Scientist: How does an antibody cover a patch of aromatic and aliphatic side chains while also accommodating the charged groups around it? That is the problem at this site on RsfS, a ribosomal silencing factor from Chloroflexota.

The target is: MWYHSFRPVSNRARRALLDSETLAQRAVDVLSDRKALDIALIDISKNATFTDYFVIATAQSPLQFNALAEYLESDLGPEGVDLRHKEGTPDSGWMLLDFGDIIVHIFSPEQRQYYRLEDLWGRTSPVVRFAD

The starting antibody Fv is: VH: QVQLVQSGAEVKKPGASVKVSCKASGYTFIAFYMHWVRQAPGQGLEWMGWIFPGLDDTNYAQKVQGRVTMTADTSTSTAYMDLRSLRSDDTAVYYCARGEPPLGMAVWGQGTTVTVSS VL: DIVMTQTPLSLSVTPGQPASISCKSSQSLVSSLGITYLYWYLQKPGQPPQLLIYEASKRASGVPDRFSGSGSGTDFTLKISRVEAEDVGIYYCMQDLGLTATFGQGTKVEIK

Predicted starting complex, target first:
């Protein structure tokens, strides 16, 4: 069974500290596999001291908000990438998960348009979008 | 747990500058807007602008445009508001406040009294 | 700039009686996505403002249910069903549509 404290070793870096780009891509993969919408990756490394990427995605329901957060924590935690801070609620339409080198923002469609993170940061930072 | 702790009271003469600090703790500083709001004695609240920490993007109220600079130091999680060319009507309590969806300005600093007098 | 106008500017209330504060905006506070960016704050003497209501009608965490917000578009109301001594202070409406905030003038609520 795959339910040990560390994620399967053969397909992912396990005991080595992941670089931030690899960590960001891993978060994108988890979000994509779980059908989050409009996934965006923003390189903020030139503007932030300890964090290199924002990963932004849209959840379509409160249940999906919780599921995405749980999958990210379970996938990244065993690799030595601990959740440093978590804020927001599904009912608020926004959740933030701070993994140190990356920060994951999960939004409802409404709050994503209002908060405008990728538009704001995209003026001075590279943005990669993962759309079909 | 989320806290905003501001620098102490200031007394300034007209024409001087003041720089107020706001030390944030208990949250991811770079992921939230930081607003500055002031309140002259016996008066209402007046929004001065925001900064998004770690990014050189700001938005200032028209009344203070050209006299204010907002900055942030992400290594110390501290926001700053620098107001130049002070006038007596800049005498106020200055607040920092964290901006967040959907609550707007839900977490406020304790305020910093700035007195401008000859 | 969106102008926020509160009435009355001062209100003296017998304890246990209701209070009502009106806030009018110079333009609609409803975004294209249907969210209303209207907030109510209470500033108790010697304290920073504290959030009471967001999205015109939703109570912030820990706010007693005697506080209620209503309204739409440009006309908003804060009601206190039974005023208590701890409710004394200055009440502000605020909007932040487009992340550019403006406050009403404030309404001072006093007991008796």
């Amino acid at each position: 069974m795959w339910y040990h404290s560390f994620r399967p070793v053969s397909n992912r870096a396990r005991r080595a500290l992941l670089d931030s780009e690899t960590l960001a891509q891993r978060a994108v993969d988890v979000l994509s596999d779980r059908k989050a919408l409009d996934i965006a990756l923003i390189d903020i490394s030139k503007n932030a001291t300890f964090t290199d990427y924002f990963v932004i995605a849209t959840a379509q329901s409160p249940l999906q908000f919780n599921a995405l957060a749980e999958y990210l924590e379970s996938d990244l935690g065993p690799e030595g990438v601990d959740l440093r801070h978590k804020e927001g609620t599904p009912d608020s339409g926004w959740m933030l998960l701070d993994f140190g080198d990356i920060i994951v923002h999960i939004f409802s469609p409404e709050q994503r348009q209002y908060y405008r993170l990728e538009d704001l940061w995209g003026r001075t930072s590279p943005v990669v979008r993962f759309a079909d | 747990q989320v806290q905003l702790v501001q620098s102490g009271a200031e007394v300034k003469k007209p024409g001087a500058s003041v720089k107020v600090s706001c030390k944030a703790s208990g949250y991811t500083f770079i992921a939230f807007y930081m607003h500055w709001v002031r309140q002259a004695p016996g008066q209402g609240l007046e929004w001065m602008g925001w900064i998004f920490p770690g990014l050189d993007d700001t938005n200032y109220a028209q009344k203070v445009q050209g006299r204010v600079t907002m900055t942030a130091d992400t290594s110390t999680s501290t926001a700053y508001m620098d107001l130049r060319s002070l006038r007596s009507d800049d005498t106020a309590v200055y607040y920092c406040a964290r901006g967040e969806p959907p609550l707007g300005m839900a977490v406020w600093g304790q305020g910093t009294t700035v007195t401008v007098s000859s | 700039d969106i102008v926020m106008t509160q009435t009355p500017l001062s209100l003296s209330v017998t304890p246990g009686q209701p209070a009502s504060i009106s806030c009018k905006s110079s333009q609609s506070l409803v975004s294209s996505l249907g969210i209303t960016y209207l907030y109510w704050y209470l500033q108790k003497p010697g304290q920073p403002p504290q959030l009471l209501i967001y999205e015109a009608s939703k109570r912030a965490s820990g706010v007693p249910d005697r506080f209620s917000g209503s309204g739409s578009g440009t006309d908003f109301t804060l009601k206190i069903s039974r005023v208590e001594a701890e409710d004394v202070g200055i009440y502000y409406c605020m909007q932040d549509l487009g992340l550019t905030a403006t406050f009403g003038q404030g309404t001072k609520v006093e007991i008796k």

Colleague: All the structures and outcomes here come from computation, with nothing measured. Numbering runs sequentially along each chain rather than by an antibody scheme. I call antibody residues heavy-chain or light-chain, and the rest are the target's.

Scientist: What happens in the first round, with heavy-chain Asp56→Asn and Asp57→Ser in CDR-H2, plus light-chain Leu33→Gly in CDR-L1?

Colleague: The combination ranks better and becomes the baseline. Heavy-chain Asn56 rests against target Asn47, where the aspartate has no steady partner. Heavy-chain Ser57 keeps the contact with Leu120 and trades a salt bridge to Arg123 for a hydrogen bond. Light-chain Gly33 only grazes Glu110, giving up leucine's packing there and on Gln113. With the swaps made together, none can take the credit alone.

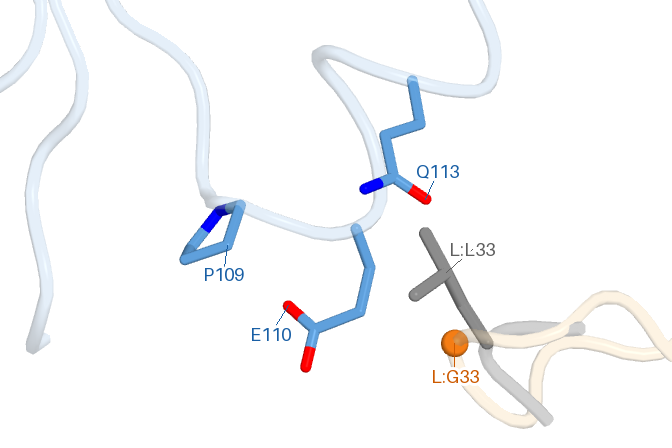
Light-chain Leu33→Gly is shown with the old side chain in gray, the new residue in orange, and target Pro109, Glu110 and Gln113 in blue. Here and below, any dashes link polar atoms that lie close in one sampled model; the discussion ignores those that don't recur across predictions.

Scientist: What about heavy-chain Ser57→Gln?

Colleague: That is a predicted loss, so serine stays. Glutamine only brushes target Leu120 and Thr124, without serine's packing or its hydrogen bond to Arg123. Heavy-chain Thr74, in the framework, also loses its hydrogen bonding to Thr49, suggesting that the longer side chain shifts the fit.

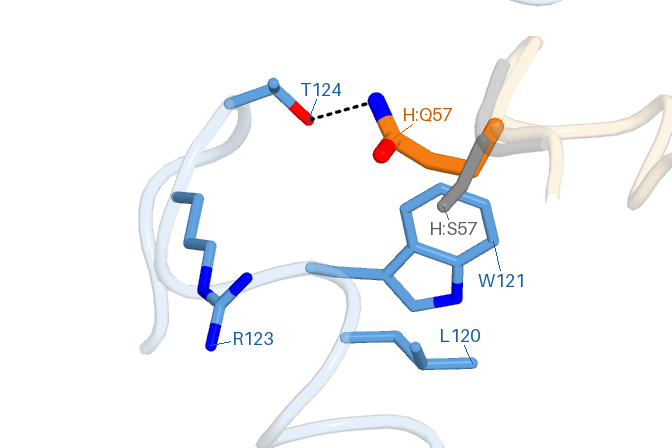
Heavy-chain Ser57→Gln appears beside target Leu120, Trp121, Arg123 and Thr124.

Scientist: And heavy-chain Gly54→Thr, in the same loop?

Colleague: It ranks far worse. The glycine lies just within reach of target Ile44, Asn47 and Phe54. The variant cannot be placed reliably, so I can only infer that a branched side chain crowds this spot or strains the loop.

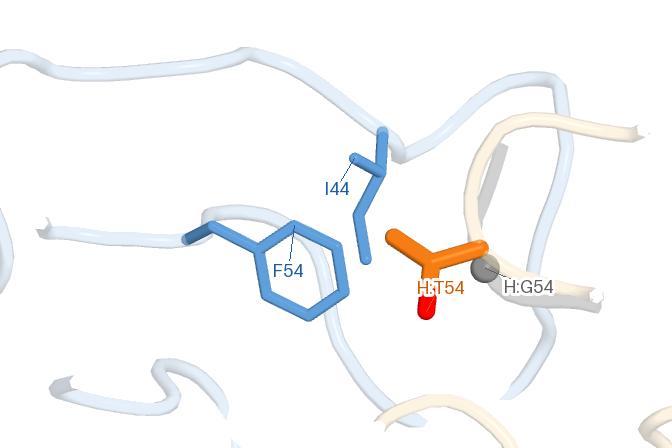
Heavy-chain Gly54→Thr is laid onto the baseline pose near target Ile44 and Phe54.

Scientist: How does light-chain Ile35→Asn fare, in CDR-L1?

Colleague: The predicted effect is positive, and it joins the baseline. Isoleucine presses against target Glu110, whereas asparagine lightly touches Glu110 and Gln111. An amide probably suits this polar edge better than a hydrocarbon does, though no new hydrogen bond appears to explain it.

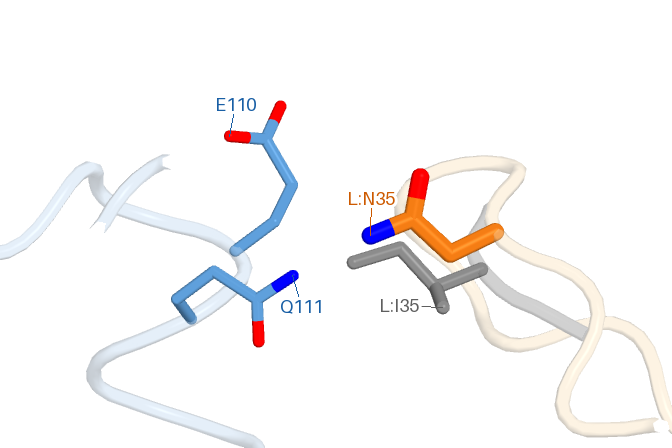
Light-chain Ile35→Asn is drawn with target Glu110 and Gln111.

Scientist: Suppose heavy-chain Ala31→Gln comes with light-chain Asp96→Tyr and Leu99→Ile?

Colleague: By the model, that design is far less likely to bind. In the baseline, heavy-chain Ala31 of CDR-H1 sits against target Leu96, and its backbone hydrogen-bonds to Tyr115. In CDR-L3, light-chain Asp96 hydrogen-bonds to target Tyr114, while light-chain Leu99 lies against Tyr114, Tyr115 and Arg116. Added bulk or altered shape could disrupt these contacts, but there is no trustworthy pose and no way to separate the swaps.

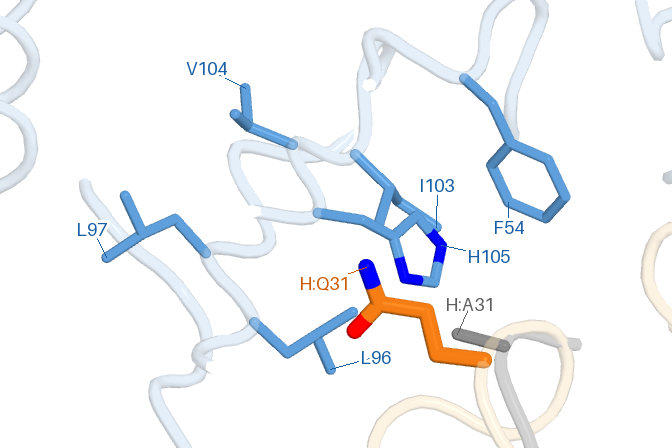
Heavy-chain Ala31→Gln is overlaid on the baseline pose among target Phe54, Leu96, Ile103 and His105.

Scientist: What of heavy-chain Gly26→Asn and Thr28→Asn, with light-chain Gly98→Arg?

Colleague: Together they bring a large predicted loss. In CDR-H1, heavy-chain Thr28 hydrogen-bonds to target Asp98 and packs against Ile103, a double role suited to its hydroxyl and methyl groups. The heavy-chain glycine skims His85, and the light-chain one skims Arg116. Losing threonine may matter, but the variant's placement is uncertain and any of the swaps could be responsible.

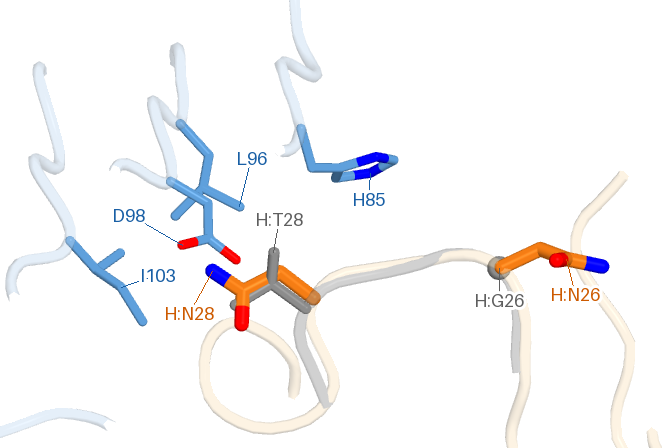
Heavy-chain Thr28→Asn and Gly26→Asn are laid onto the baseline pose with target His85, Leu96, Asp98 and Ile103.

Scientist: Back in CDR-H2, what does heavy-chain Asn56→Lys do?

Colleague: It is far inferior by the score. Asparagine's packing against target Asn47 dwindles to a glancing touch. Heavy-chain Phe52 also loses Tyr115, and heavy-chain Thr74 and Ser75 lose their packing on Ala48 and Thr49. A long, charged side chain seems to fit poorly beside this target loop.

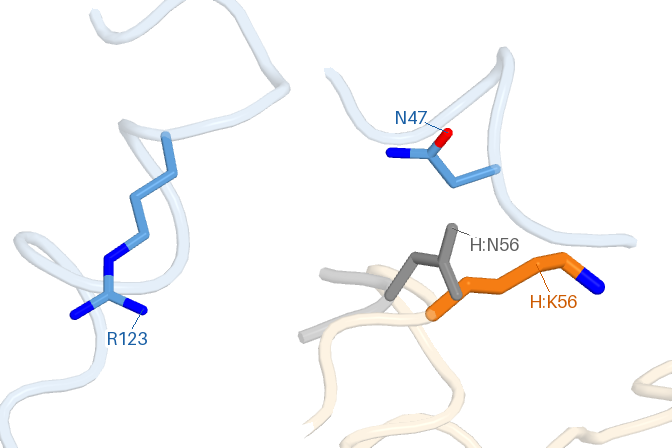
Heavy-chain Asn56→Lys is shown with target Asn47 and Arg123.

Scientist: And a round with heavy-chain Gly54→Ala?

Colleague: The predicted effect is strongly negative. Alanine gains packing against target Phe54, but heavy-chain Leu55 loses its own contact there, while heavy-chain Phe52 and Asn56 lose Tyr115 and Asn47, respectively. Taken with the threonine result, this suggests that the loop needs glycine's small size or backbone freedom.

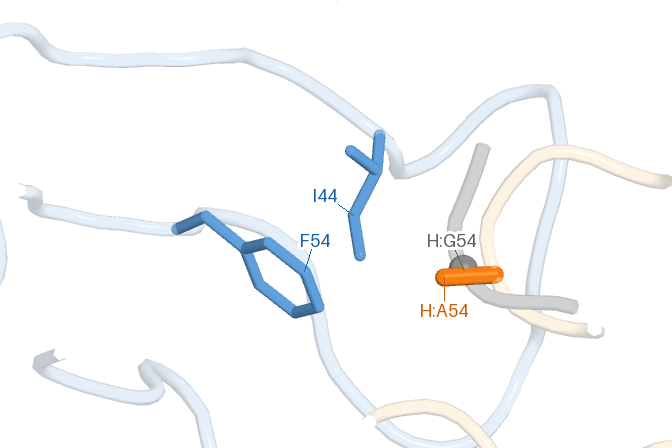
Heavy-chain Gly54→Ala appears next to target Ile44 and Phe54.

Scientist: What if CDR-H1 takes heavy-chain Thr28→Ile, Phe32→Tyr and Tyr33→Leu?

Colleague: That ranks far worse, and the antibody sits differently. Heavy-chain residue 28 moves from target Asp98 and Ile103 to Trp94 and Tyr115. Heavy-chain residue 32 leaves Glu87, Trp94 and Leu96 for Tyr115. Heavy-chain Leu33 contacts Leu120 and Trp121, but cannot reproduce tyrosine's hydrogen bond to the Tyr115 backbone. The lost hydrogen bonds may help set the baseline's orientation, though no swap is isolated here.

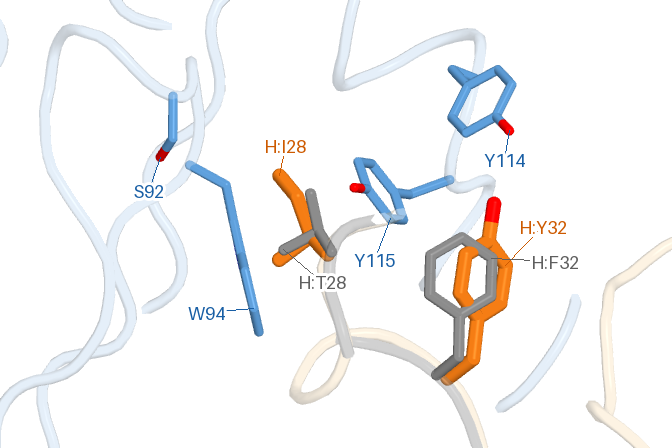
Heavy-chain Thr28→Ile and Phe32→Tyr are shown with the old binder laid onto the new pose, near target Ser92, Trp94, Tyr114 and Tyr115.

Scientist: How about light-chain Asn35→Asp?

Colleague: The model makes it much less likely to bind. Asparagine sits at the fringe of target Glu110 and Gln111, and aspartate brings a negative charge in nearly the same shape. Repulsion from Glu110 is a reasonable inference, although there is no dependable pose to check.

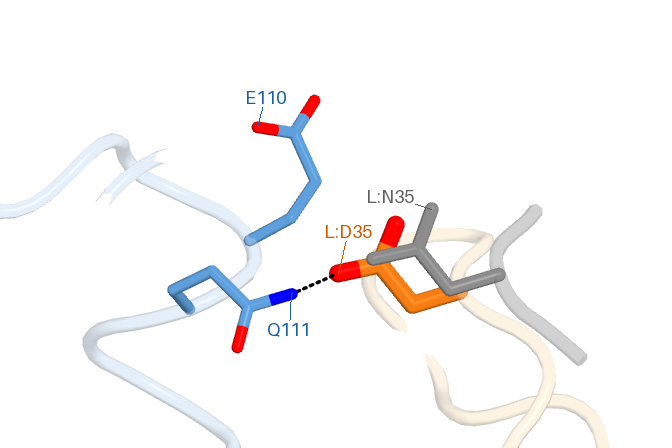
Light-chain Asn35→Asp is drawn beside target Glu110 and Gln111.

Scientist: What follows from heavy-chain Ser57→Gly?

Colleague: A large predicted loss. Packing against target Leu120 fades, and heavy-chain Asn56, Ser75 and Pro101 lose their packing on Asn47, Thr49 and Tyr114, respectively. Since glutamine also ranks worse, a short side chain may offer the best fit, while glycine may also loosen the loop.

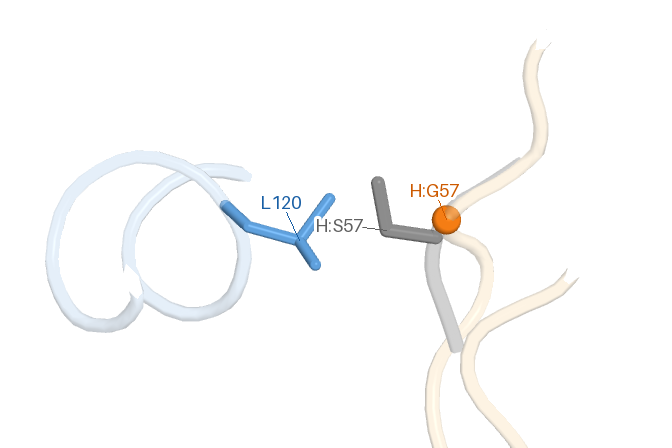
Heavy-chain Ser57→Gly is shown with target Leu120.

Scientist: In CDR-H3, what does heavy-chain Gly99→Leu give?

Colleague: It gives a predicted gain and is carried into the baseline. Glycine scarcely reaches target Tyr115, whereas leucine lies against both Tyr114 and Tyr115. Neighboring heavy-chain Glu100 also picks up contact with Trp94. The leucine plausibly fills spare room and buries nonpolar surface against the rings.

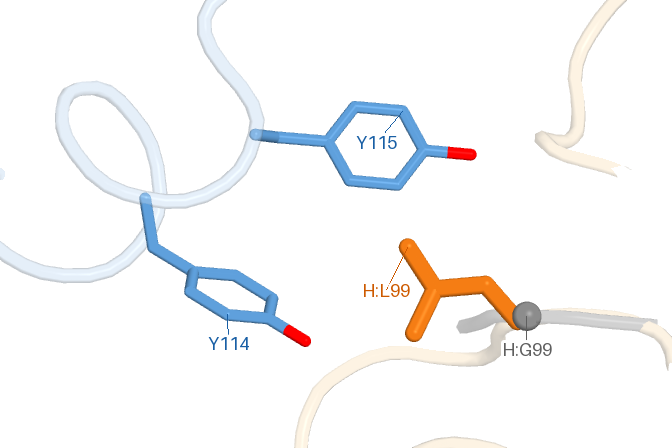
Heavy-chain Gly99→Leu appears with target Tyr114 and Tyr115.

Scientist: And heavy-chain Gly26→Ser?

Colleague: The ranking is essentially unchanged, so the baseline keeps glycine. Either residue makes only marginal contact with target His85, which fits a peripheral position with room for a small side chain.

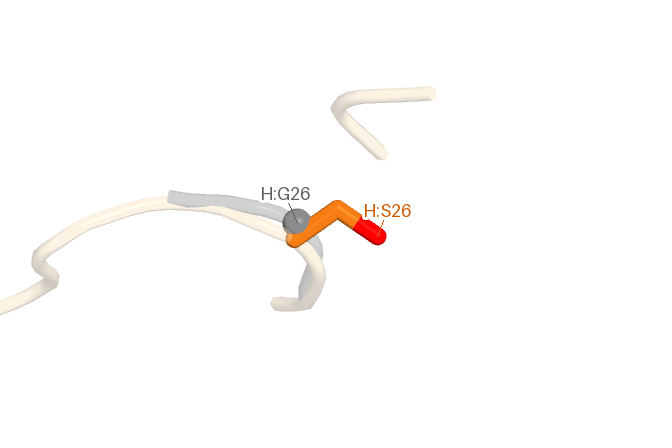
Heavy-chain Gly26→Ser is shown with no target residue close enough to be drawn.

Scientist: What happens with heavy-chain Pro101→Arg, in CDR-H3?

Colleague: By the score, it is far inferior. Proline nestles against target Trp94, Tyr114 and Tyr115, and the arginine variant has no reliable placement. A compact, rigid ring probably suits this aromatic cluster better than a long, charged chain.

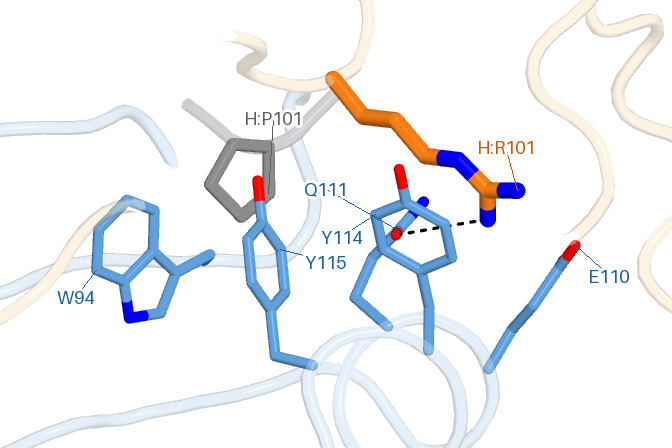
Heavy-chain Pro101→Arg is drawn among target Trp94, Glu110, Gln111, Tyr114 and Tyr115.

Scientist: Which design comes out best overall?

Colleague: The one carrying heavy-chain Asp56→Asn, Asp57→Ser and Gly99→Leu, with light-chain Leu33→Gly and Ile35→Asn. It ranks far better than the start, and its interface is predicted with confidence.

Its sequence is: VH: QVQLVQSGAEVKKPGASVKVSCKASGYTFIAFYMHWVRQAPGQGLEWMGWIFPGLNSTNYAQKVQGRVTMTADTSTSTAYMDLRSLRSDDTAVYYCARLEPPLGMAVWGQGTTVTVSS VL: DIVMTQTPLSLSVTPGQPASISCKSSQSLVSSGGNTYLYWYLQKPGQPPQLLIYEASKRASGVPDRFSGSGSGTDFTLKISRVEAEDVGIYYCMQDLGLTATFGQGTKVEIK

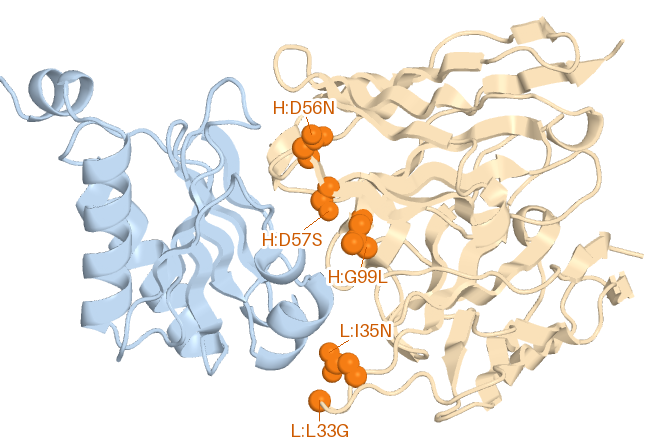
The whole final complex shows the target in pale blue and the binder in pale orange, with side chains that differ from the start as orange spheres.

Scientist: So what does this target want from a binder?

Colleague: The predictions favor nonpolar packing on its aromatic cluster, with heavy-chain Leu99 and Pro101 against target Tyr114 and Tyr115, and the proline also against Trp94. Around them, the best design keeps aromatic heavy-chain Phe32 and Phe52, and hydrogen bonds from heavy-chain Thr28, heavy-chain Tyr33 and light-chain Asp96, though none of these is tested alone.

In CDR-H2, they favor heavy-chain Gly54, with Asn56 of the same chain beside target Asn47 and a small heavy-chain Ser57 against Leu120. Near target Glu110, they prefer a neutral, polar residue at light-chain 35. They argue against a negative charge there, against even a methyl group at heavy-chain 54, against glycine at heavy-chain 57, and against long side chains at heavy-chain 56, 57 and 101.